# Editing a minibinder against a WYL domain-containing protein

The starting design was a helical, 70-residue minibinder that lay across the β-strands of a WYL domain-containing protein from unclassified Chitinophagaceae.

Target sequence: MHLEFSRMVQFSLLVKAGNRVREFNFRKLRNPGEEQLTVNVCDERGDRILFDMHKRDGNWRIAAAGLPPWITQSEEQIRSAVEQELTRW

Starting binder: SIEEILIDFLKKQIPRNGSMRKGFEELKELLRENLKDDEEAFEYYYYQISDLLFDIITNPKAYIEIVLNQ

Predicted starting complex, target first:
Amino acid sequence: MHLEFSRMVQFSLLVKAGNRVREFNFRKLRNPGEEQLTVNVCDERGDRILFDMHKRDGNWRIAAAGLPPWITQSEEQIRSAVEQELTRW
Amino acid sequence: SIEEILIDFLKKQIPRNGSMRKGFEELKELLRENLKDDEEAFEYYYYQISDLLFDIITNPKAYIEIVLNQ
Repeated sequence: MHLEFSRMVQFSLLVKAGNRVREFNFRKLRNPGEEQLTVNVCDERGDRILFDMHKRDGNWRIAAAGLPPWITQSEEQIRSAVEQELTRW
Repeated sequence: SIEEILIDFLKKQIPRNGSMRKGFEELKELLRENLKDDEEAFEYYYYQISDLLFDIITNPKAYIEIVLNQ
């Protein structure tokens, strides 16, 4: 019994970010005390951008600085897609 | 064996362009085909392998030695 709270759930969502639909990939602890997501998405060059999101005051928020505008400007769209997916759980 | 099948699946993911969505769909299909009615085994392998796939896709250089040497 080494990592009894380490159970992770992964999911992918297609979100319009900037002028194209992009695949955002998420990893979430299934039952943590505090809500957190590890997120990745490919840029136009194929390099993966990795960032976290935290649930604060009932809202999923990006918890990183220095991200490209097409990610940061899409926070509402990402949040909405995540909330819709998690409702199905 | 199911373990050999899952290792081969993971090896194929490292050189891909990185669509994890398709990888998760392929994993589910593979497990349904090989585990059929065993929902406990399905959940066990799905959570373990999908978490590993996430790590491999987001940090492939760190996992090249582990996957390629299996």

Binder residues 18–21, where a loop entered helix 2, met the target around Glu23, Asn25 and Arg48. Helix 3 crossed target Gln10, Arg27 and Asn40. All structures, and every verdict on whether an edit strengthened, weakened or maintained binding, came from computation rather than measurement. Each mutant was built on and compared with the baseline, the best design up to that point.

## D51E

Asp51, in binder helix 3, touched target Met8, hydrogen-bonded to Gln10 and formed a salt bridge with Arg27. Lengthening it to glutamate was predicted to boost binding, and D51E entered the baseline. Glu51 kept Met8, gave up Gln10, met Arg27 through a backbone hydrogen bond and gained a hydrogen bond to target Ser6. Binder Tyr44 also picked up target Leu3. The extra reach may have let the helix settle more favorably.

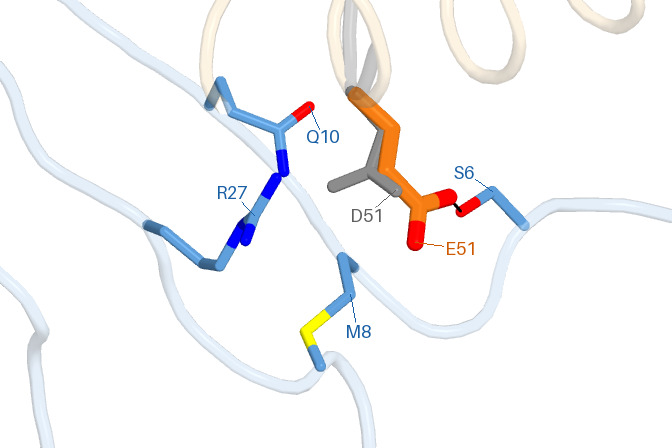
D51E with target Ser6, Met8, Gln10 and Arg27; close-ups show the old side chain in gray, the new one in orange and target residues in blue. Here and below, any dashes link polar atoms that lie close in one sampled model; the text follows the consensus of the predictions, so the two can differ.

## E40D

Glu40 in helix 3 rested against target Leu3. Shortening it to aspartate was predicted to be harmless, and the baseline stayed. Asp40 had no lasting contact, suggesting that this touch on Leu3 contributed little.

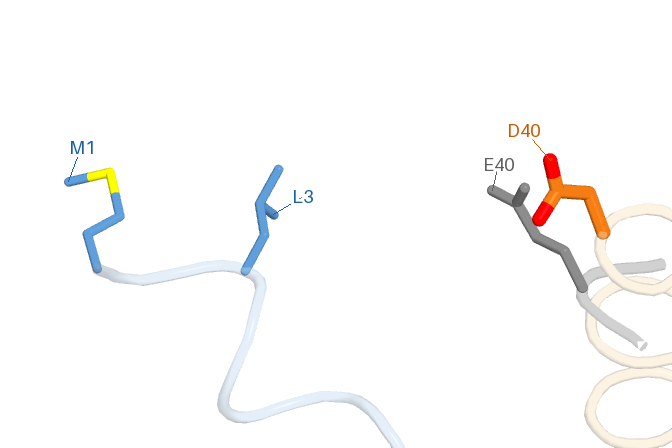
E40D with target Met1 and Leu3.

## F24W

Phe24 in helix 2 lay against target Gln10, Phe11 and Ser12. The tryptophan mutant scored level with the baseline and was not kept. Trp24 retained Gln10 and Phe11 but not Ser12, while contacts elsewhere came and went. A larger ring apparently offered no net advantage.

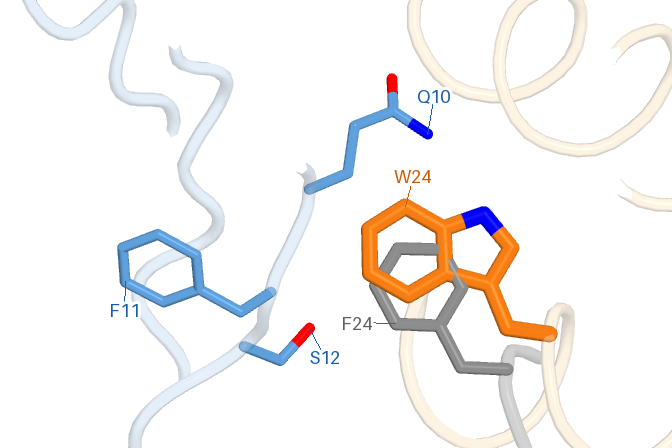
F24W with target Gln10, Phe11 and Ser12.

## Y44W

Tyr44 in helix 3 touched target Leu3. Tryptophan left predicted binding about the same and was not adopted. It traded Leu3 for a hydrogen bond to the backbone of target Glu4, perhaps an even exchange.

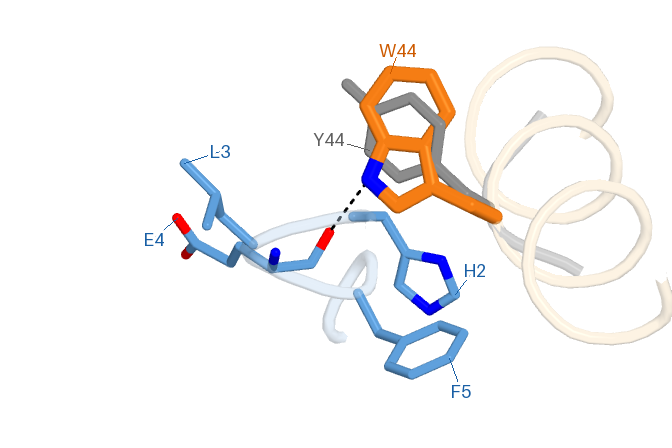
Y44W with target His2, Leu3, Glu4 and Phe5.

## T58W

Thr58 in helix 3 sat against target Asn40 and Leu50. Tryptophan here was predicted to diminish binding sharply and was dropped. The mutant could not be placed reliably on the target, possibly because the indole was too bulky for the space threonine had filled.

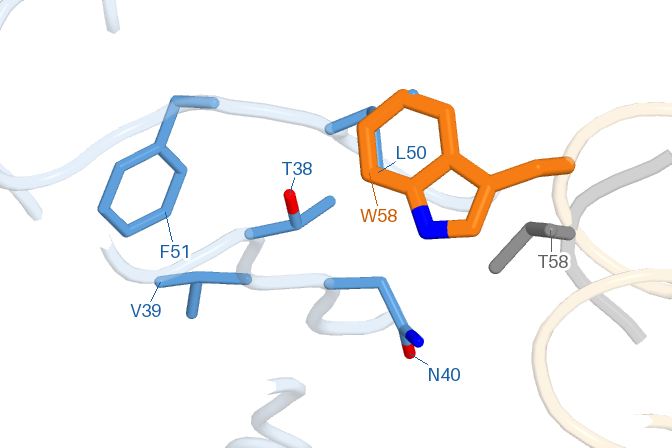
T58W laid onto the earlier design's pose, near target Thr38, Asn40 and Leu50.

## E51L

Binder Glu51, which contacted target Ser6, Met8 and Arg27, became leucine. This mutant scored below the baseline. Leu51 kept Met8 and the backbone bond to Arg27 but could not hydrogen-bond to Ser6, and binder Phe24 and Tyr44 each lost a contact. A hydrophobic side chain may have suited this partly polar patch poorly.

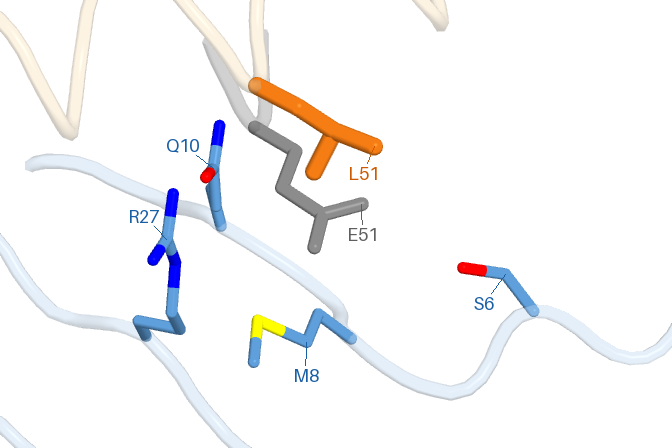
E51L with target Ser6, Met8, Gln10 and Arg27.

## S19R

Ser19 in the binder's loop hydrogen-bonded to target Glu23. With arginine there, the design was predicted to bind much more weakly, so serine stayed. Despite its opposite charge, Arg19 only grazed Glu23, and the contacts of binder Ile57 and Thr58 rearranged. The short hydroxyl probably met Glu23 in a geometry that a long side chain could not reproduce.

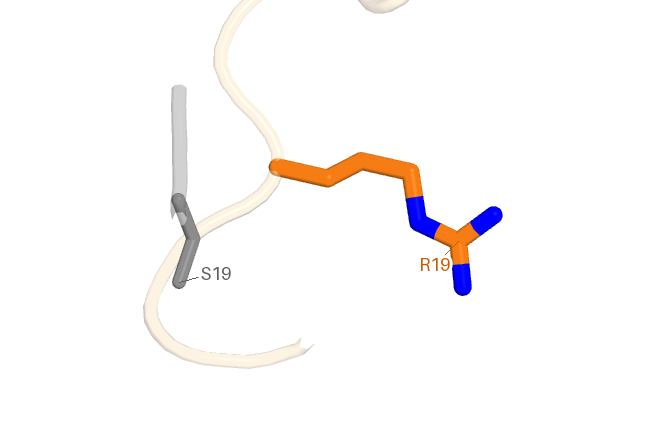
S19R with the old binder laid onto the new pose and no target residue close enough to draw.

## E51H

Histidine replaced binder Glu51 beside target Ser6, Met8 and Arg27. The edit was predicted to be harmful and was discarded. His51 leaned on Met8 and Arg27 without either of glutamate's hydrogen bonds, and binder Arg21 lost target Glu23. The rigid, mostly neutral ring may have nudged the binder out of position.

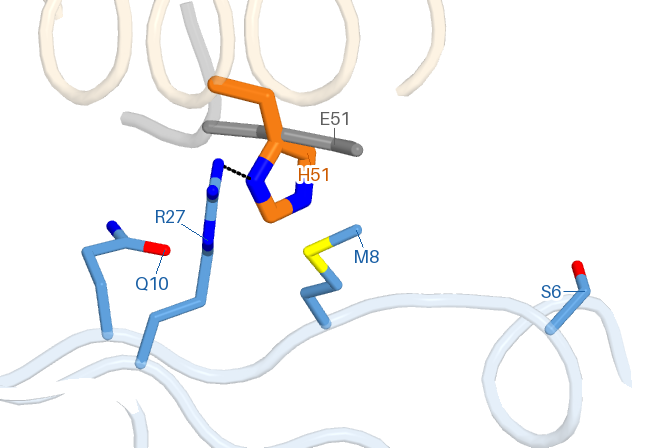
E51H with target Ser6, Met8, Gln10 and Arg27.

## F24R

Binder Phe24, lying over target Gln10, Phe11 and Ser12, became arginine. The mutant scored above the baseline and replaced it. Arg24 still packed against Gln10 and Phe11 and now hydrogen-bonded to Ser12. Binder Ser50 gained a backbone bond to Gln10, although binder Arg21 let go of target Leu14 and Glu23. Arginine likely helped by combining a stem that packs with a polar tip, making a bond that neither aromatic residue had formed.

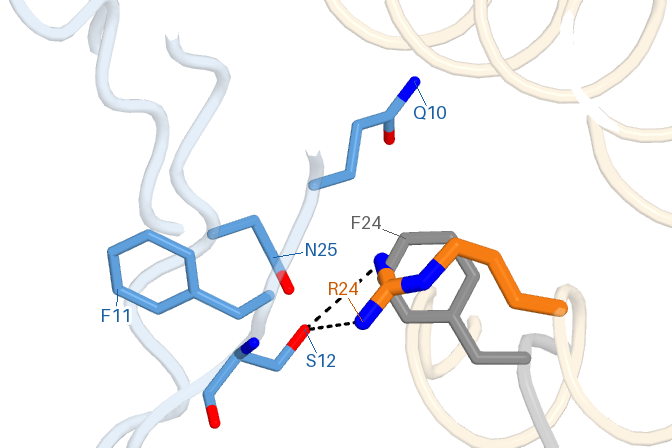
F24R with target Gln10, Phe11, Ser12 and Asn25.

## R16N

Arg16 in the binder's loop made a backbone hydrogen bond to target Arg48. Asparagine was predicted to be harmless but was not carried forward. Asn16 merely brushed Arg48, so that bond seemed dispensable.

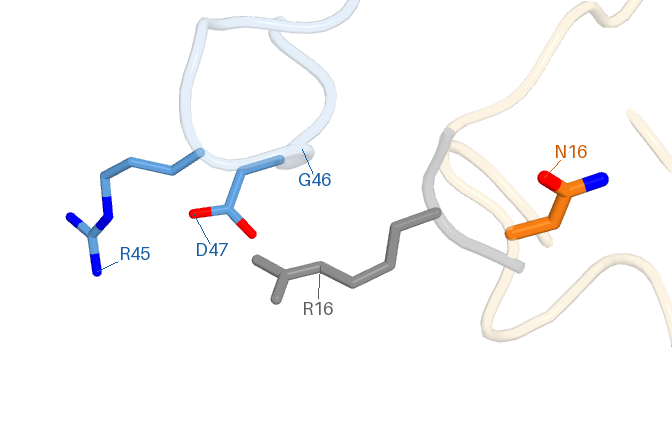
R16N with target Arg45, Gly46 and Asp47.

## E51K+F54A+D55N

In helix 3, Glu51 touched target Met8, Phe54 covered target Gln10, Asn25, Arg27, Thr38 and Asn40, and Asp55 formed a salt bridge with Arg27. Changing them to lysine, alanine and asparagine was predicted to be very harmful, and the baseline stood. No dependable pose emerged. Losing the ring, or making the charge more positive beside Arg27, could explain this, but the edits' effects could not be separated.

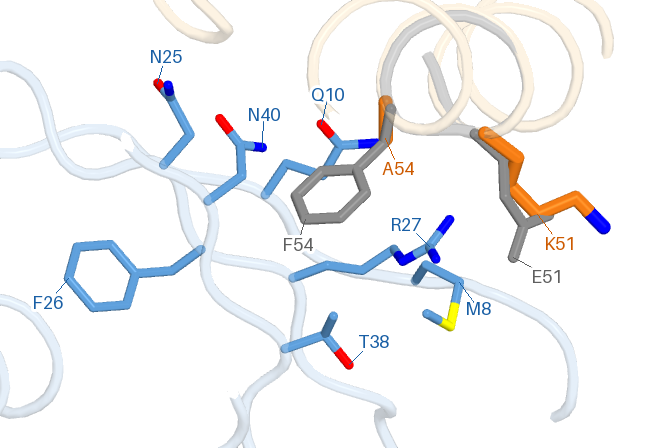
F54A and E51K laid onto the earlier design's pose, near target Met8, Gln10, Asn25, Arg27, Thr38 and Asn40.

## G18Q

Gly18 in the binder's loop hydrogen-bonded through its backbone to target Arg48. Glutamine scored on a par with the baseline, which kept glycine. The bond persisted, presumably because it needed no particular side chain.

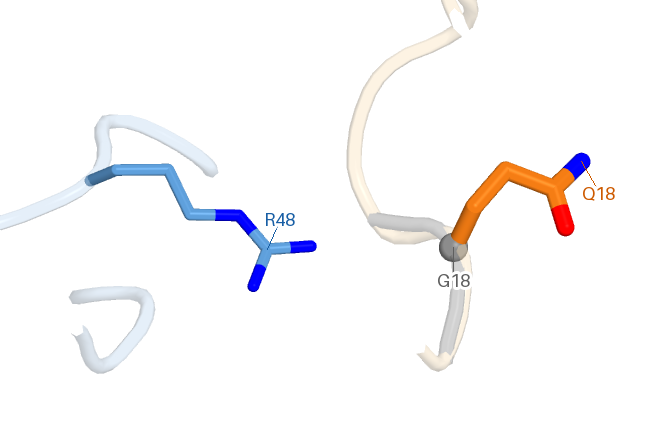
G18Q with target Arg48.

## M20R

Met20, at the start of helix 2, lay on target Asn25 and made a backbone hydrogen bond to Glu23. The arginine mutant scored far below the baseline and was set aside. Its placement was uncertain, so the cause is a guess: a positive charge may have been unwelcome so near target Arg48.

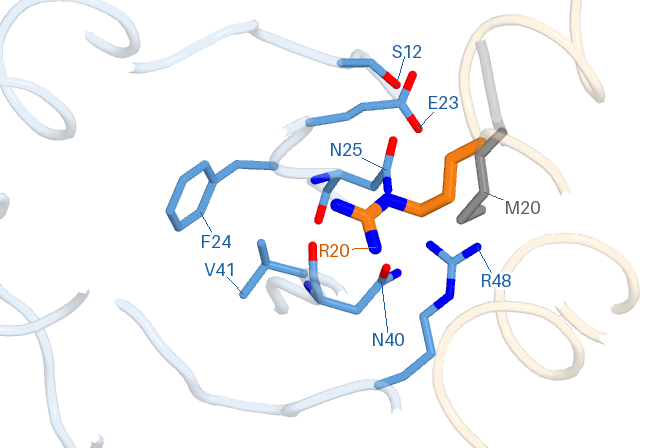
M20R laid onto the earlier design's pose, near target Glu23, Asn25, Asn40 and Arg48.

## F54W

Binder Phe54 spanned target Gln10, Asn25, Arg27, Thr38 and Asn40. With tryptophan, the design was predicted to bind more tightly, and F54W joined D51E+F24R in the baseline. Trp54 kept those contacts and added target Phe26 and Val39, while binder Glu51 formed a salt bridge with Arg27. The broader ring probably covered the face of the strands more fully.

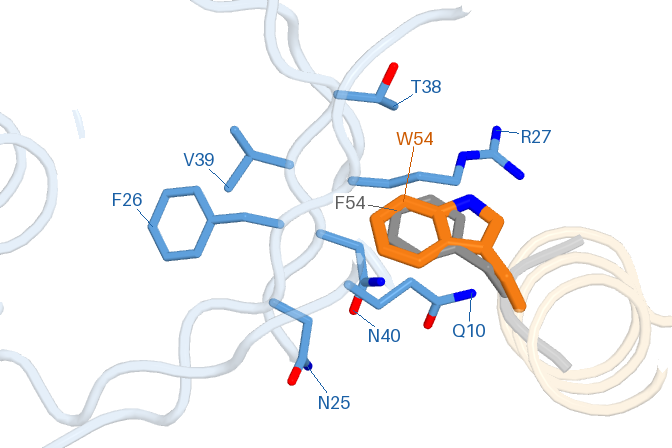
F54W with target Gln10, Asn25, Phe26, Arg27, Thr38, Val39 and Asn40.

## R21K

Arg21 in helix 2 by now touched only target Ser12. Lysine made little difference to predicted binding and was not retained. It held the same contact, as might be expected of another long, basic side chain, and binder Tyr47 picked up target Met8.

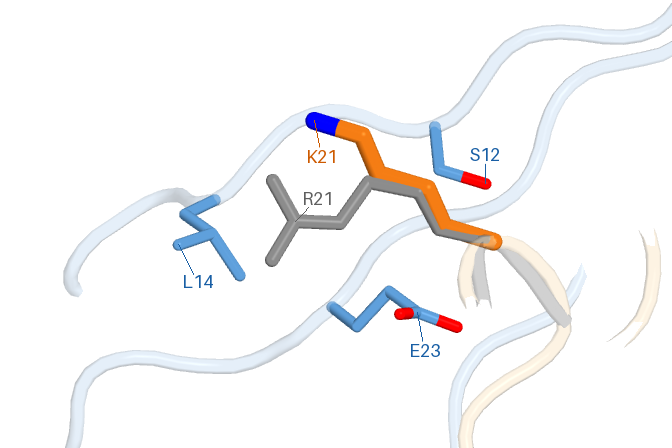
R21K with target Ser12, Leu14 and Glu23.

## E51S

Binder Glu51 now touched target Met8 and paired with Arg27. Serine was predicted to be harmless, though the baseline kept glutamate. Ser51 only skimmed target Gln10 and Arg27. With Arg24 and Trp54 in the binder, the salt bridge seemed optional, and a small polar residue may have avoided the poor fit of leucine and histidine, which were tested on an earlier baseline.

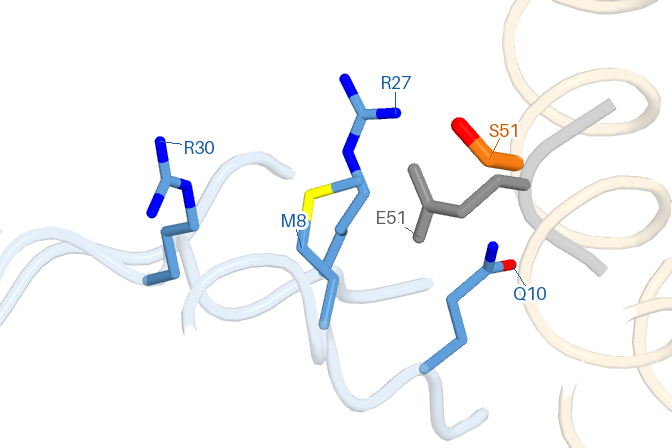
E51S with target Met8, Gln10, Arg27 and Arg30.

## R16I+S50A+I57A

Binder Arg16 hovered at the edge of target Cys42, Arg45, Gly46 and Arg48. In helix 3, Ser50 made a backbone hydrogen bond to target Gln10, and Ile57 leaned on Arg48. Isoleucine at 16 with alanines at 50 and 57 was predicted to be helpful, and all three edits were kept.

Ile16 had no stable contact, Ala50 preserved the Gln10 bond, and Ala57 still touched Arg48 while adding a backbone bond to it. Binder Asn17 gained a hydrogen bond to Arg48, and binder Met20 packed against it. Less bulk and less positive charge nearby may have accommodated this target arginine better, but no single edit could be credited.

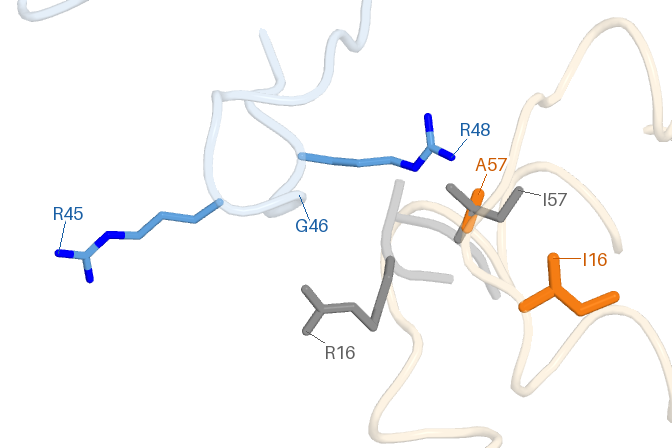
I57A and R16I with target Arg45, Gly46 and Arg48.

## R16I+F24R+S50A+D51E+F54W+I57A

The best design overall carried these six edits. It scored far above the starting design, and its interface was predicted with confidence.

Final binder: SIEEILIDFLKKQIPINGSMRKGREELKELLRENLKDDEEAFEYYYYQIAELLWDIATNPKAYIEIVLNQ

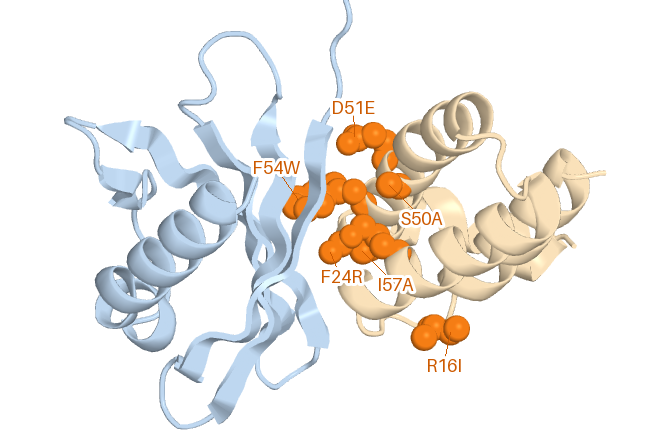
The whole final complex, with the target in pale blue, the binder in pale orange and side chains that differ from the start as orange spheres.

## What the target wanted from a binder

The predictions favored a broad aromatic residue at binder position 54, covering the target strands around Asn25, Arg27 and Thr38, and arginine at 24, which both packed and hydrogen-bonded to target Ser12. Acidic residues at 51 and 55 suited the surroundings of target Arg27, although serine also served at 51 and position 55 was never tested alone.

They also favored keeping binder Ser19 and the uncharged Met20 against target Glu23 and Asn25, and a compact residue such as threonine at 58. Target Arg48 was best accommodated by binder Asn17, Met20, Ala57 and the backbone at 18. Binder positions 16, 18, 21, 40 and 44 tolerated the substitutions tried.

The changes to avoid, by these predictions, were arginine at 19 or 20, tryptophan at 58, leucine or histidine at 51, and removing the ring at 54 together with its neighboring acids.